Researcher: The target is a bacterial HEAT repeat domain-containing protein.

Target sequence: MGIPSMAQSREDVVAAISSVFPSAESERVLTLLDTYGVHPYERERERVQLAIISLSEGDEEKLRYFLSVAKRDYRDVLFWSEYAADAKIDTPEKKRQMRELFEMLGLQPPSSLQD

Starting minibinder sequence: SEEDFSGLSEEEIAYLASAMVGAIAFLFENLVFNKELSEEERKRYKSSLRRIVRVLEKLVGGPGPFPFSVEEVLQ

Modelled complex:
């Protein structure tokens, strides 16, 4: 059994910003993210900041949206970042699965889910 | 139908729930962030989102931990 060594750090946050956002935006993004973690109920600061960066996909509008979610209840951001990534429709098999789900429920599938 | 849900194994329920979360994520992302949706597409996506959320919550027996208010997205 391995010892947990996956502590999230400030350096991890800075690196994630650089990998997802242009360098010109990095300081602004970090400033926005640092508004999380002010209140006692805003826990796991770096882990949450990393989840927000991942969910943003390099889009400041998404970043601000998920930042607001985290300030309301950080557990929703952690859950969504982990679960939604696994559910992302990024393969032909997942597109077919989603299309079949829509049809099973009597709903018109979005055209983007067709082969 | 209710009979279909009562006859499902835990693995089948988990599979369907995962697929529904994926569909919900897709619909949510488009409704909130996709500025290019037509009015017709937006109405259709809202209807689909409402139905899929309702079915998922029935399937799992409780509210989903979504990062959004369903009512706010659907307005």
């Amino acid at each position: 059994m391995g010892i947990p060594s996956m502590a999230q750090s400030r350096e991890d946050v800075v690196a994630a910003i650089s990998s997802v956002f242009p360098s010109a935006e990095s300081e602004r993004v970090l400033t926005l993210l640092d508004t999380y973690g002010v209140h006692p109920y805003e826990r796991e600061r770096e882990r949450v900041q990393l989840a927000i960066i991942s969910l943003s996909e390099g889009d400041e509008e998404k970043l601000r949206y998920f930042l607001s979610v985290a300030k309301r209840d950080y557990r929703d951001v952690l859950f969504w970042s982990e679960y939604a990534a696994d559910a992302k429709i990024d393969t032909p098999e997942k597109k077919r699965q989603m299309r079949e789900l829509f049809e099973m429920l009597g709903l018109q599938p979005p055209s983007s889910l067709q082969d | 139908s209710e009979e279909d849900f009562s006859g499902l194994s835990e693995e089948e329920i988990a599979y369907l729930a995962s697929a529904m979360v994926g569909a919900i994520a897709f619909l949510f992302e488009n409704l909130v962030f996709n500025k290019e949706l037509s009015e017709e597409e937006r109405k259709r996506y809202k209807s689909s989102l409402r139905r899929i959320v309702r079915v998922l919550e029935k399937l799992v027996g409780g509210p989903g931990p979504f990062p959004f208010s369903v009512e706010e997205v659907l307005q």

Modeller: All structures and binding outcomes here are computer predictions, not measurements.

Researcher: What does F68K do in the binder's third helix?

Modeller: It ranks better and becomes the best design so far. Phe68 only grazes the target's Tyr65, whereas lysine forms a salt bridge with target Asp73 and a backbone hydrogen bond to Asp76. A polar residue probably suits this acidic patch, despite the like charge of the target's Arg75 nearby.

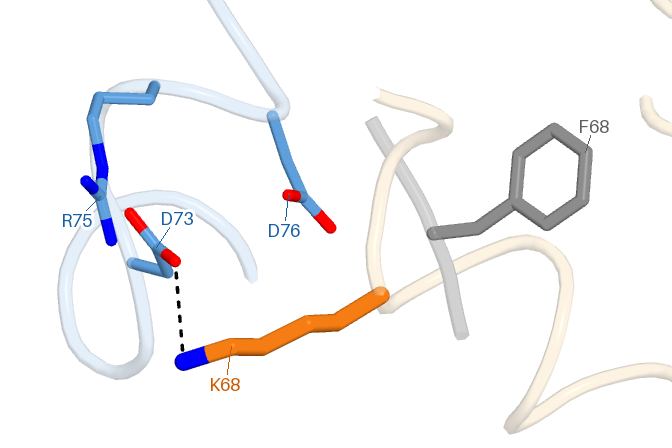
F68K near target Asp73, Arg75 and Asp76, with the old binder overlaid on the new pose, the old side chain gray, the new one orange and target residues blue. Each close-up shows one of several predicted models, with close polar atoms joined by dashes; a bond that most other predictions lack is treated as absent in the text.

Researcher: With Lys68 kept, what about V21L/F28H in the first helix?

Modeller: Predicted affinity is higher, and both swaps carry forward. The longer Leu21 keeps valine's contact with target Tyr83 and also reaches Phe79. His28 stays against the target's Tyr65 and Trp80, giving up Phe66 but adding a hydrogen bond to Tyr65. Binder Ser18 also gains a hydrogen bond to target Asp86. This variant alone cannot tell us which swap matters.

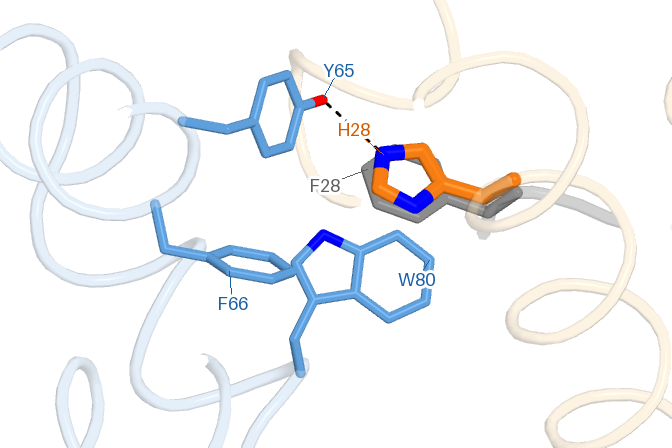
F28H with target Tyr65, Phe66 and Trp80.

Researcher: And G22S, in the same helix?

Modeller: The modelled interaction gets weaker, so glycine stays. Gly22 lies just within reach of the target's Asp86, Ala87 and Met98. Serine presses against Asp86, while binder Ser18 loses its bond to that residue and Phe26 loses contact with target Met98. The hydroxyl may be awkward to accommodate in such close quarters.

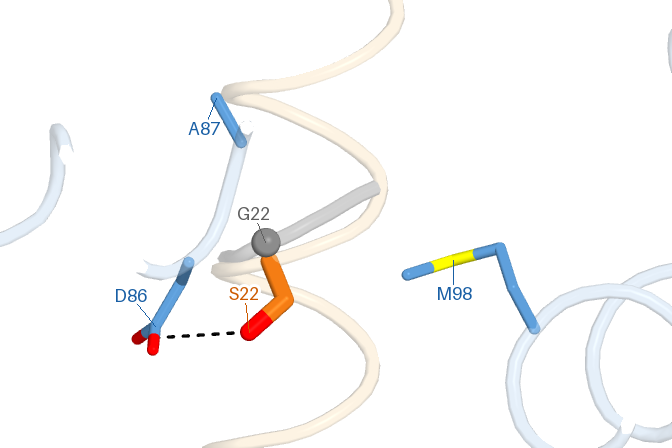
G22S beside target Asp86, Ala87 and Met98.

Researcher: How does K68H compare with the best design so far?

Modeller: It ranks about the same, and lysine is retained. Histidine replaces the salt bridge to target Asp73 with a hydrogen bond and keeps the backbone bond to Asp76. That suggests a full positive charge is optional here.

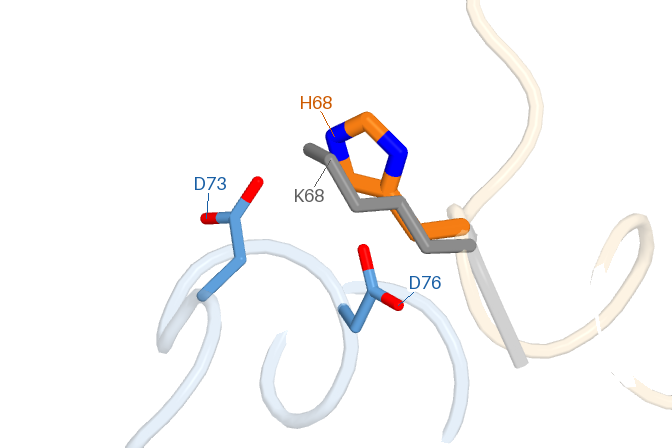
K68H with target Asp73 and Asp76.

Researcher: What happens with F26W in the first helix?

Modeller: Predicted affinity hardly moves, so Phe26 remains. It already nestles among the target's Ile89, Met98, Pro110 and Leu113. Tryptophan keeps these and adds Ala87, so this hydrophobic patch seems to accept a larger ring without rewarding it.

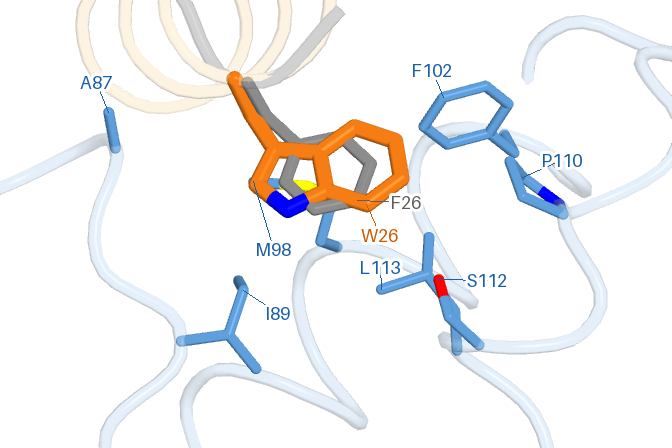
F26W among target Ala87, Ile89, Met98, Phe102, Pro110, Ser112 and Leu113.

Researcher: And I52W, in the second helix?

Modeller: That variant is predicted to bind far more weakly and is dropped. Ile52 fits against the target's Phe102, Leu105 and Leu107. Tryptophan trades Leu107 for Leu101, which binder Met20 stops touching, and the first helix also loses its Ser18 hydrogen bond and Phe26's contact with target Met98. The bulky ring probably disturbs how both helices sit.

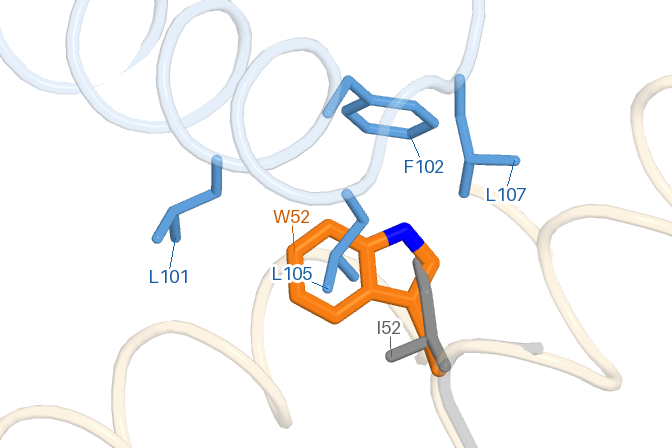
I52W with target Leu101, Phe102, Leu105 and Leu107.

Researcher: What about S1Q, at the binder's amino terminus?

Modeller: The ranking is essentially unchanged, and the swap is not kept. Neither serine nor glutamine makes lasting contact with the target from this end of the chain.

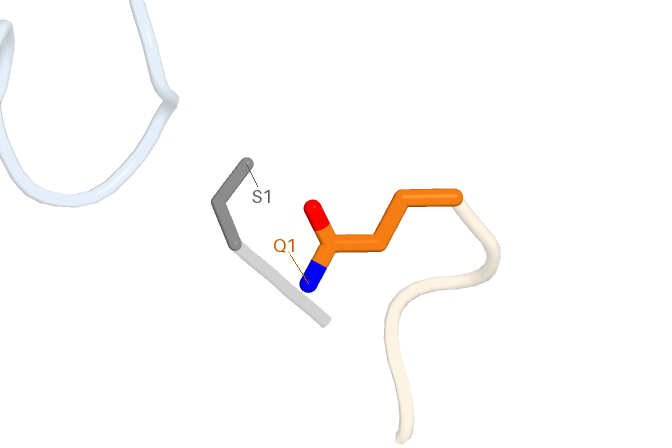
S1Q with the old binder overlaid on the new pose and no target residue near enough to draw.

Researcher: How does G22A/K68H fare?

Modeller: It comes out level with the best design so far, which stands. Ala22 rests against target Asp86, and His68 touches Asp73 while keeping the backbone bond to Asp76. Since K68H alone is neutral, a methyl group at position 22 appears tolerable. Binder Ser18 loses its hydrogen bond here too, so that loss alone is unlikely to explain the G22S result.

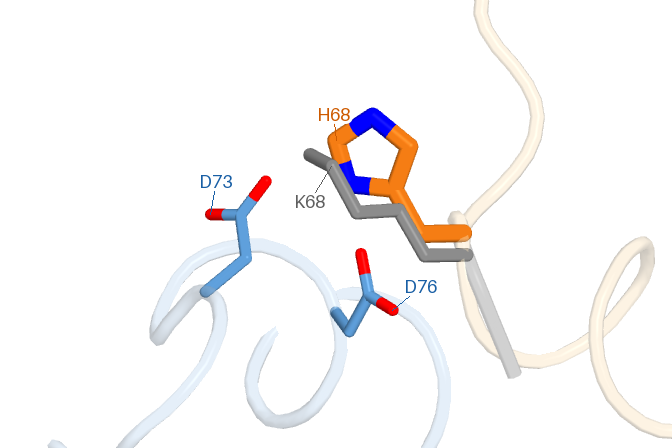
The K68H swap of this pair, with target Asp73 and Asp76.

Researcher: What does E72Q do in the third helix?

Modeller: The modelled interaction is about as strong as before, and glutamate stays. The binder's Glu72 forms a salt bridge with the target's Arg72, which glutamine only brushes. The bridge seems to add little, as often happens when water competes for the charges.

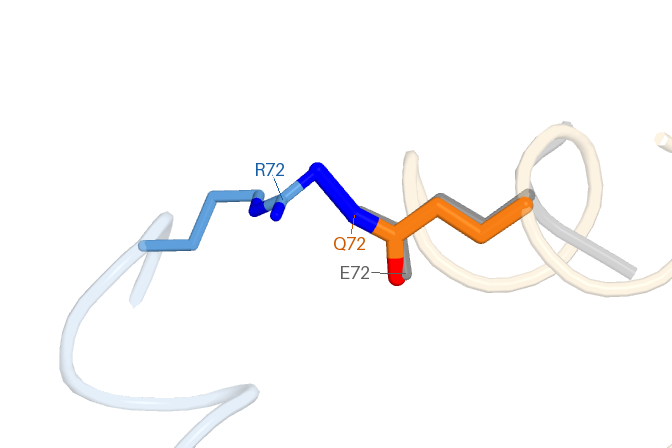
E72Q opposite target Arg72.

Researcher: And Y45V, in the second helix?

Modeller: Predicted affinity is much lower, so Tyr45 is retained. Its ring lies against the target's Pro110, while valine has no stable contact with the target. Neighbouring binder Arg44 also loses target Gln108. Aromatic rings stack well on proline, and valine is probably too short to substitute.

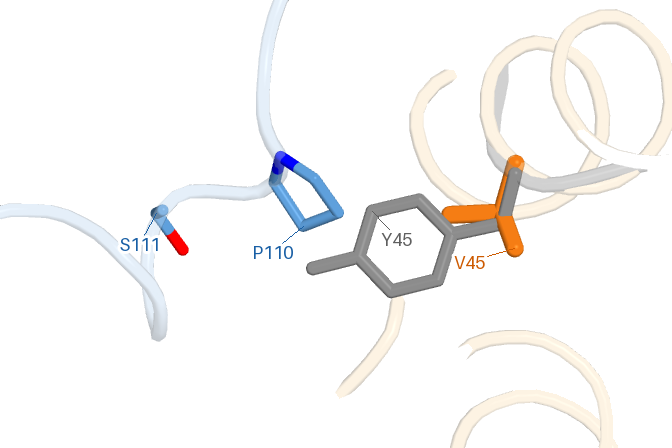
Y45V near target Pro110 and Ser111.

Researcher: What comes of H28M/S69K?

Modeller: The pair is computed to be unfavorable and is set aside. Met28 keeps target Trp80 but loses Tyr65, including the hydrogen bond. In the third helix, Lys69 reaches target Tyr65, Val69 and Asp76 but gives up serine's hydrogen bond to Trp80. Binder Ile24 and Ala25 also lose Trp80. A looser fit around that tryptophan may be the cost, though neither swap can be singled out.

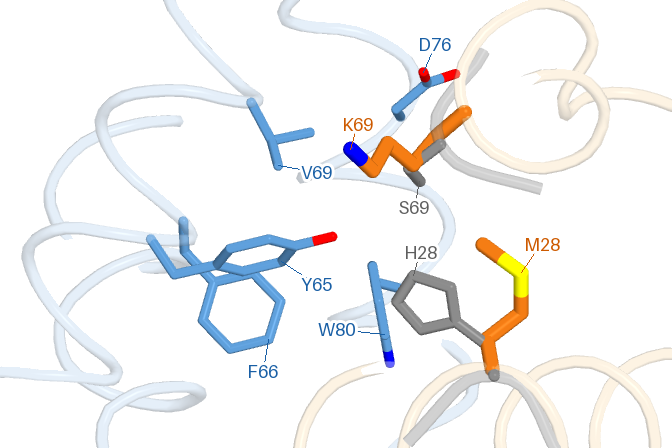
S69K and H28M with target Tyr65, Phe66, Val69, Asp76 and Trp80.

Researcher: How about L16E, in the first helix?

Modeller: It ranks worse, so leucine stays. Both side chains only skim the target's Leu101 and Met104, so the direct contacts explain little. A charge may be unwelcome beside that hydrophobic surface. Among other shifts, binder Leu21 loses target Phe79 and binder Phe26 loses target Leu113.

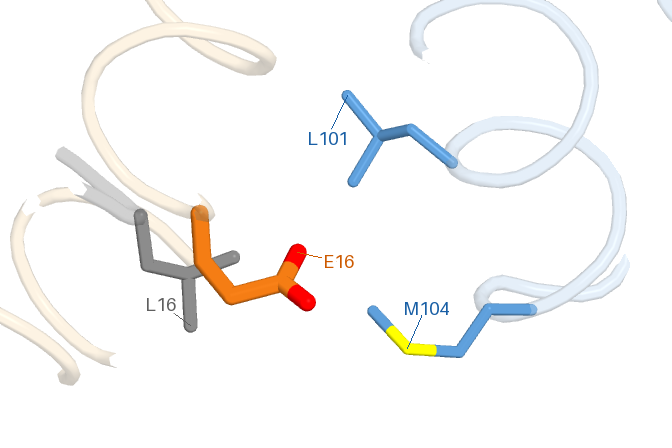
L16E beside target Leu101 and Met104.

Researcher: What is the result for K35E/Y45R?

Modeller: This variant is predicted to bind more weakly, and neither swap is kept. Lys35, in the loop after the first helix, has a salt bridge with target Glu61, and glutamate puts like charges together instead. Arg45 still reaches target Pro110 but lacks the aromatic ring, and binder Arg44 loses target Gln108. Either swap, or both, could be responsible.

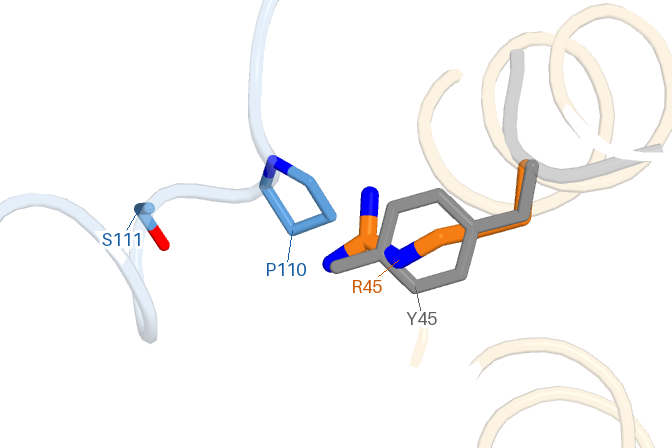
Y45R with target Pro110 and Ser111.

Researcher: And L16I/S18F, both in the first helix?

Modeller: The modelled interaction weakens, leaving the best design so far in place. Ile16 loses leucine's light contact with the target. Phe18 lies against target Tyr83 and Asp86 but cannot make serine's hydrogen bond. Covering a carboxylate with a nonpolar ring may be costly, although the effect of Ile16 cannot be separated out.

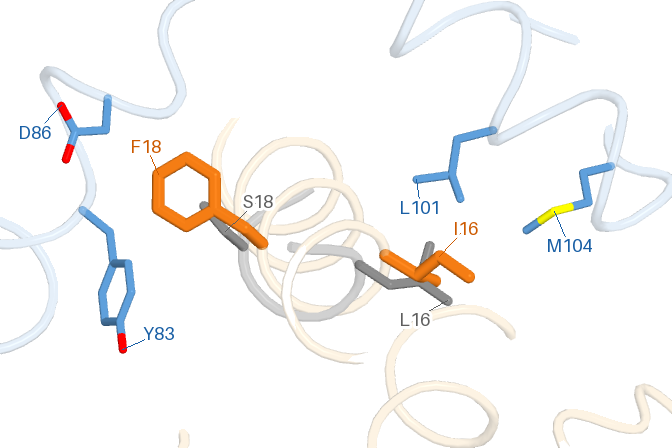
S18F and L16I with target Tyr83, Asp86, Leu101 and Met104.

Researcher: What about H28F/K68H?

Modeller: Predicted affinity is about the same, so His28 and Lys68 remain. Phe28 loses the hydrogen bond to target Tyr65 but sits against Tyr65, Phe66 and Trp80, while His68 keeps just the backbone bond to target Asp76. With K68H neutral alone, either ring seems to serve at position 28. That points indirectly to Leu21 as the useful part of V21L/F28H.

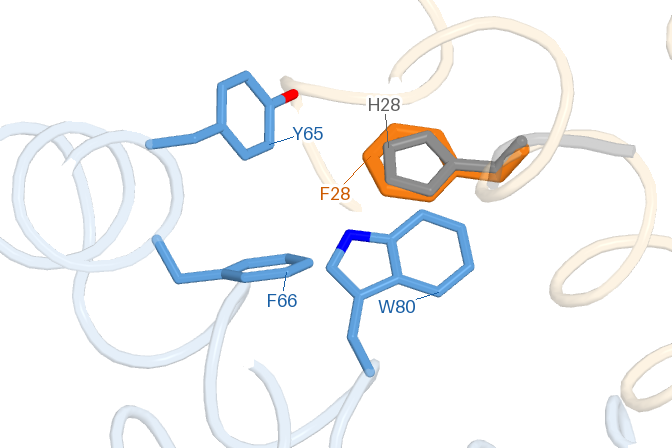
H28F among target Tyr65, Phe66 and Trp80.

Researcher: How does S18R do?

Modeller: It is predicted to bind more tightly and becomes the best design so far. Serine offers only a hydrogen bond to target Asp86. Arginine forms salt bridges with the target's Glu82 and Asp86, hydrogen-bonds to the Glu82 backbone and lies along Tyr83. Its length and positive charge appear well matched to this acidic stretch.

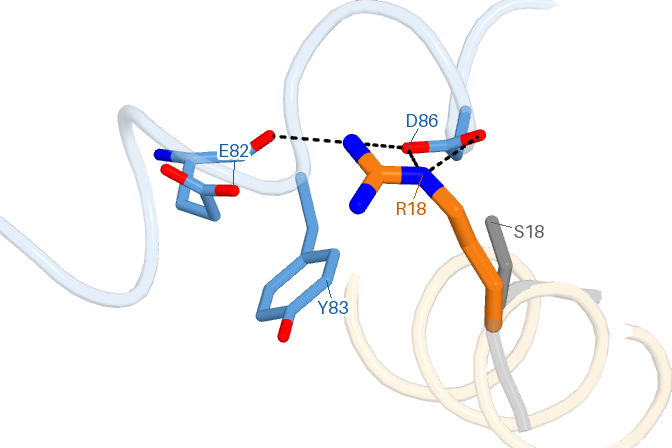
S18R with target Glu82, Tyr83 and Asp86.

Researcher: With Arg18 in place, what does R44Q/R51K do in the second helix?

Modeller: It makes no clear difference to the ranking, and both arginines stay. Gln44 still touches target Gln108, and Lys51 still touches target Leu107. They add hydrogen bonds to the target backbone at Gln108 and Leu105 respectively, but these may merely replace bonds to water.

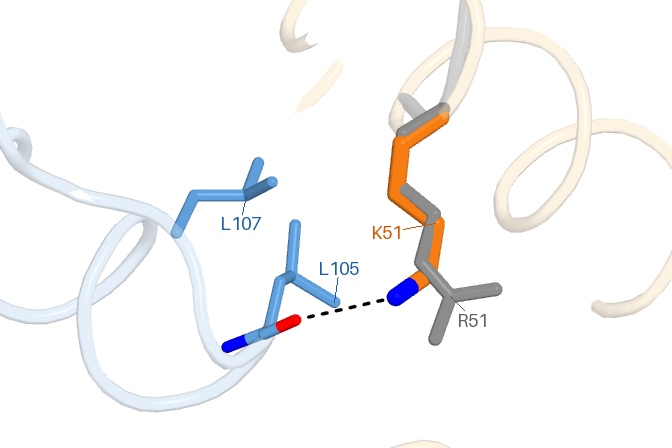
R51K near target Leu105 and Leu107.

Researcher: And Y15E/A23G, in the first helix?

Modeller: The pair is computed to be roughly neutral and is not adopted. Tyr15 has only a glancing contact with target Gln97, which glutamate loses. Ala23 lightly meets the target's Met98, Leu101 and Phe102, and glycine stays near the first two. These contacts seem too marginal to matter much.

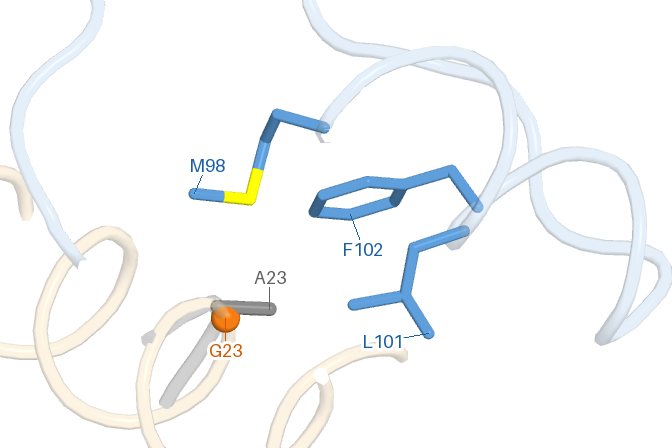
A23G with target Met98, Leu101 and Phe102.

Researcher: Which design is best overall?

Modeller: The one carrying S18R/V21L/F28H/F68K. It ranks far better than the start, and its interface is predicted with confidence.

Final sequence: SEEDFSGLSEEEIAYLARAMLGAIAFLHENLVFNKELSEEERKRYKSSLRRIVRVLEKLVGGPGPFPKSVEEVLQ

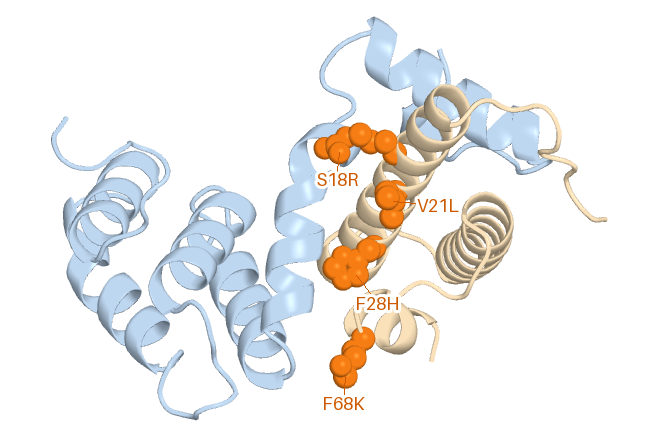
The final complex, with the target pale blue, the binder pale orange and side chains that differ from the start as orange spheres.

Researcher: So what does this target want from a binder?

Modeller: The predictions favor a hydrophobic, aromatic core with polar partners for the target's acidic patches. On the binder, that means arginine at 18 for target Glu82 and Asp86, and lysine or histidine at 68 for target Asp73 and Asp76.

In the core, they favor leucine at 21 against target Phe79 and Tyr83, phenylalanine or tryptophan at 26 by target Ile89 and Met98, and histidine or phenylalanine at 28 against target Tyr65 and Trp80. The largest predicted losses come from the second helix, so keep Tyr45 on target Pro110 and the compact Ile52 against target Phe102 and Leu107.

They disfavor valine at 45, tryptophan at 52, serine at 22 and glutamate at 16. Paired swaps suggest, less firmly, avoiding an acid at 35 opposite target Glu61, a nonpolar ring at 18, and changes that loosen the fit around target Trp80.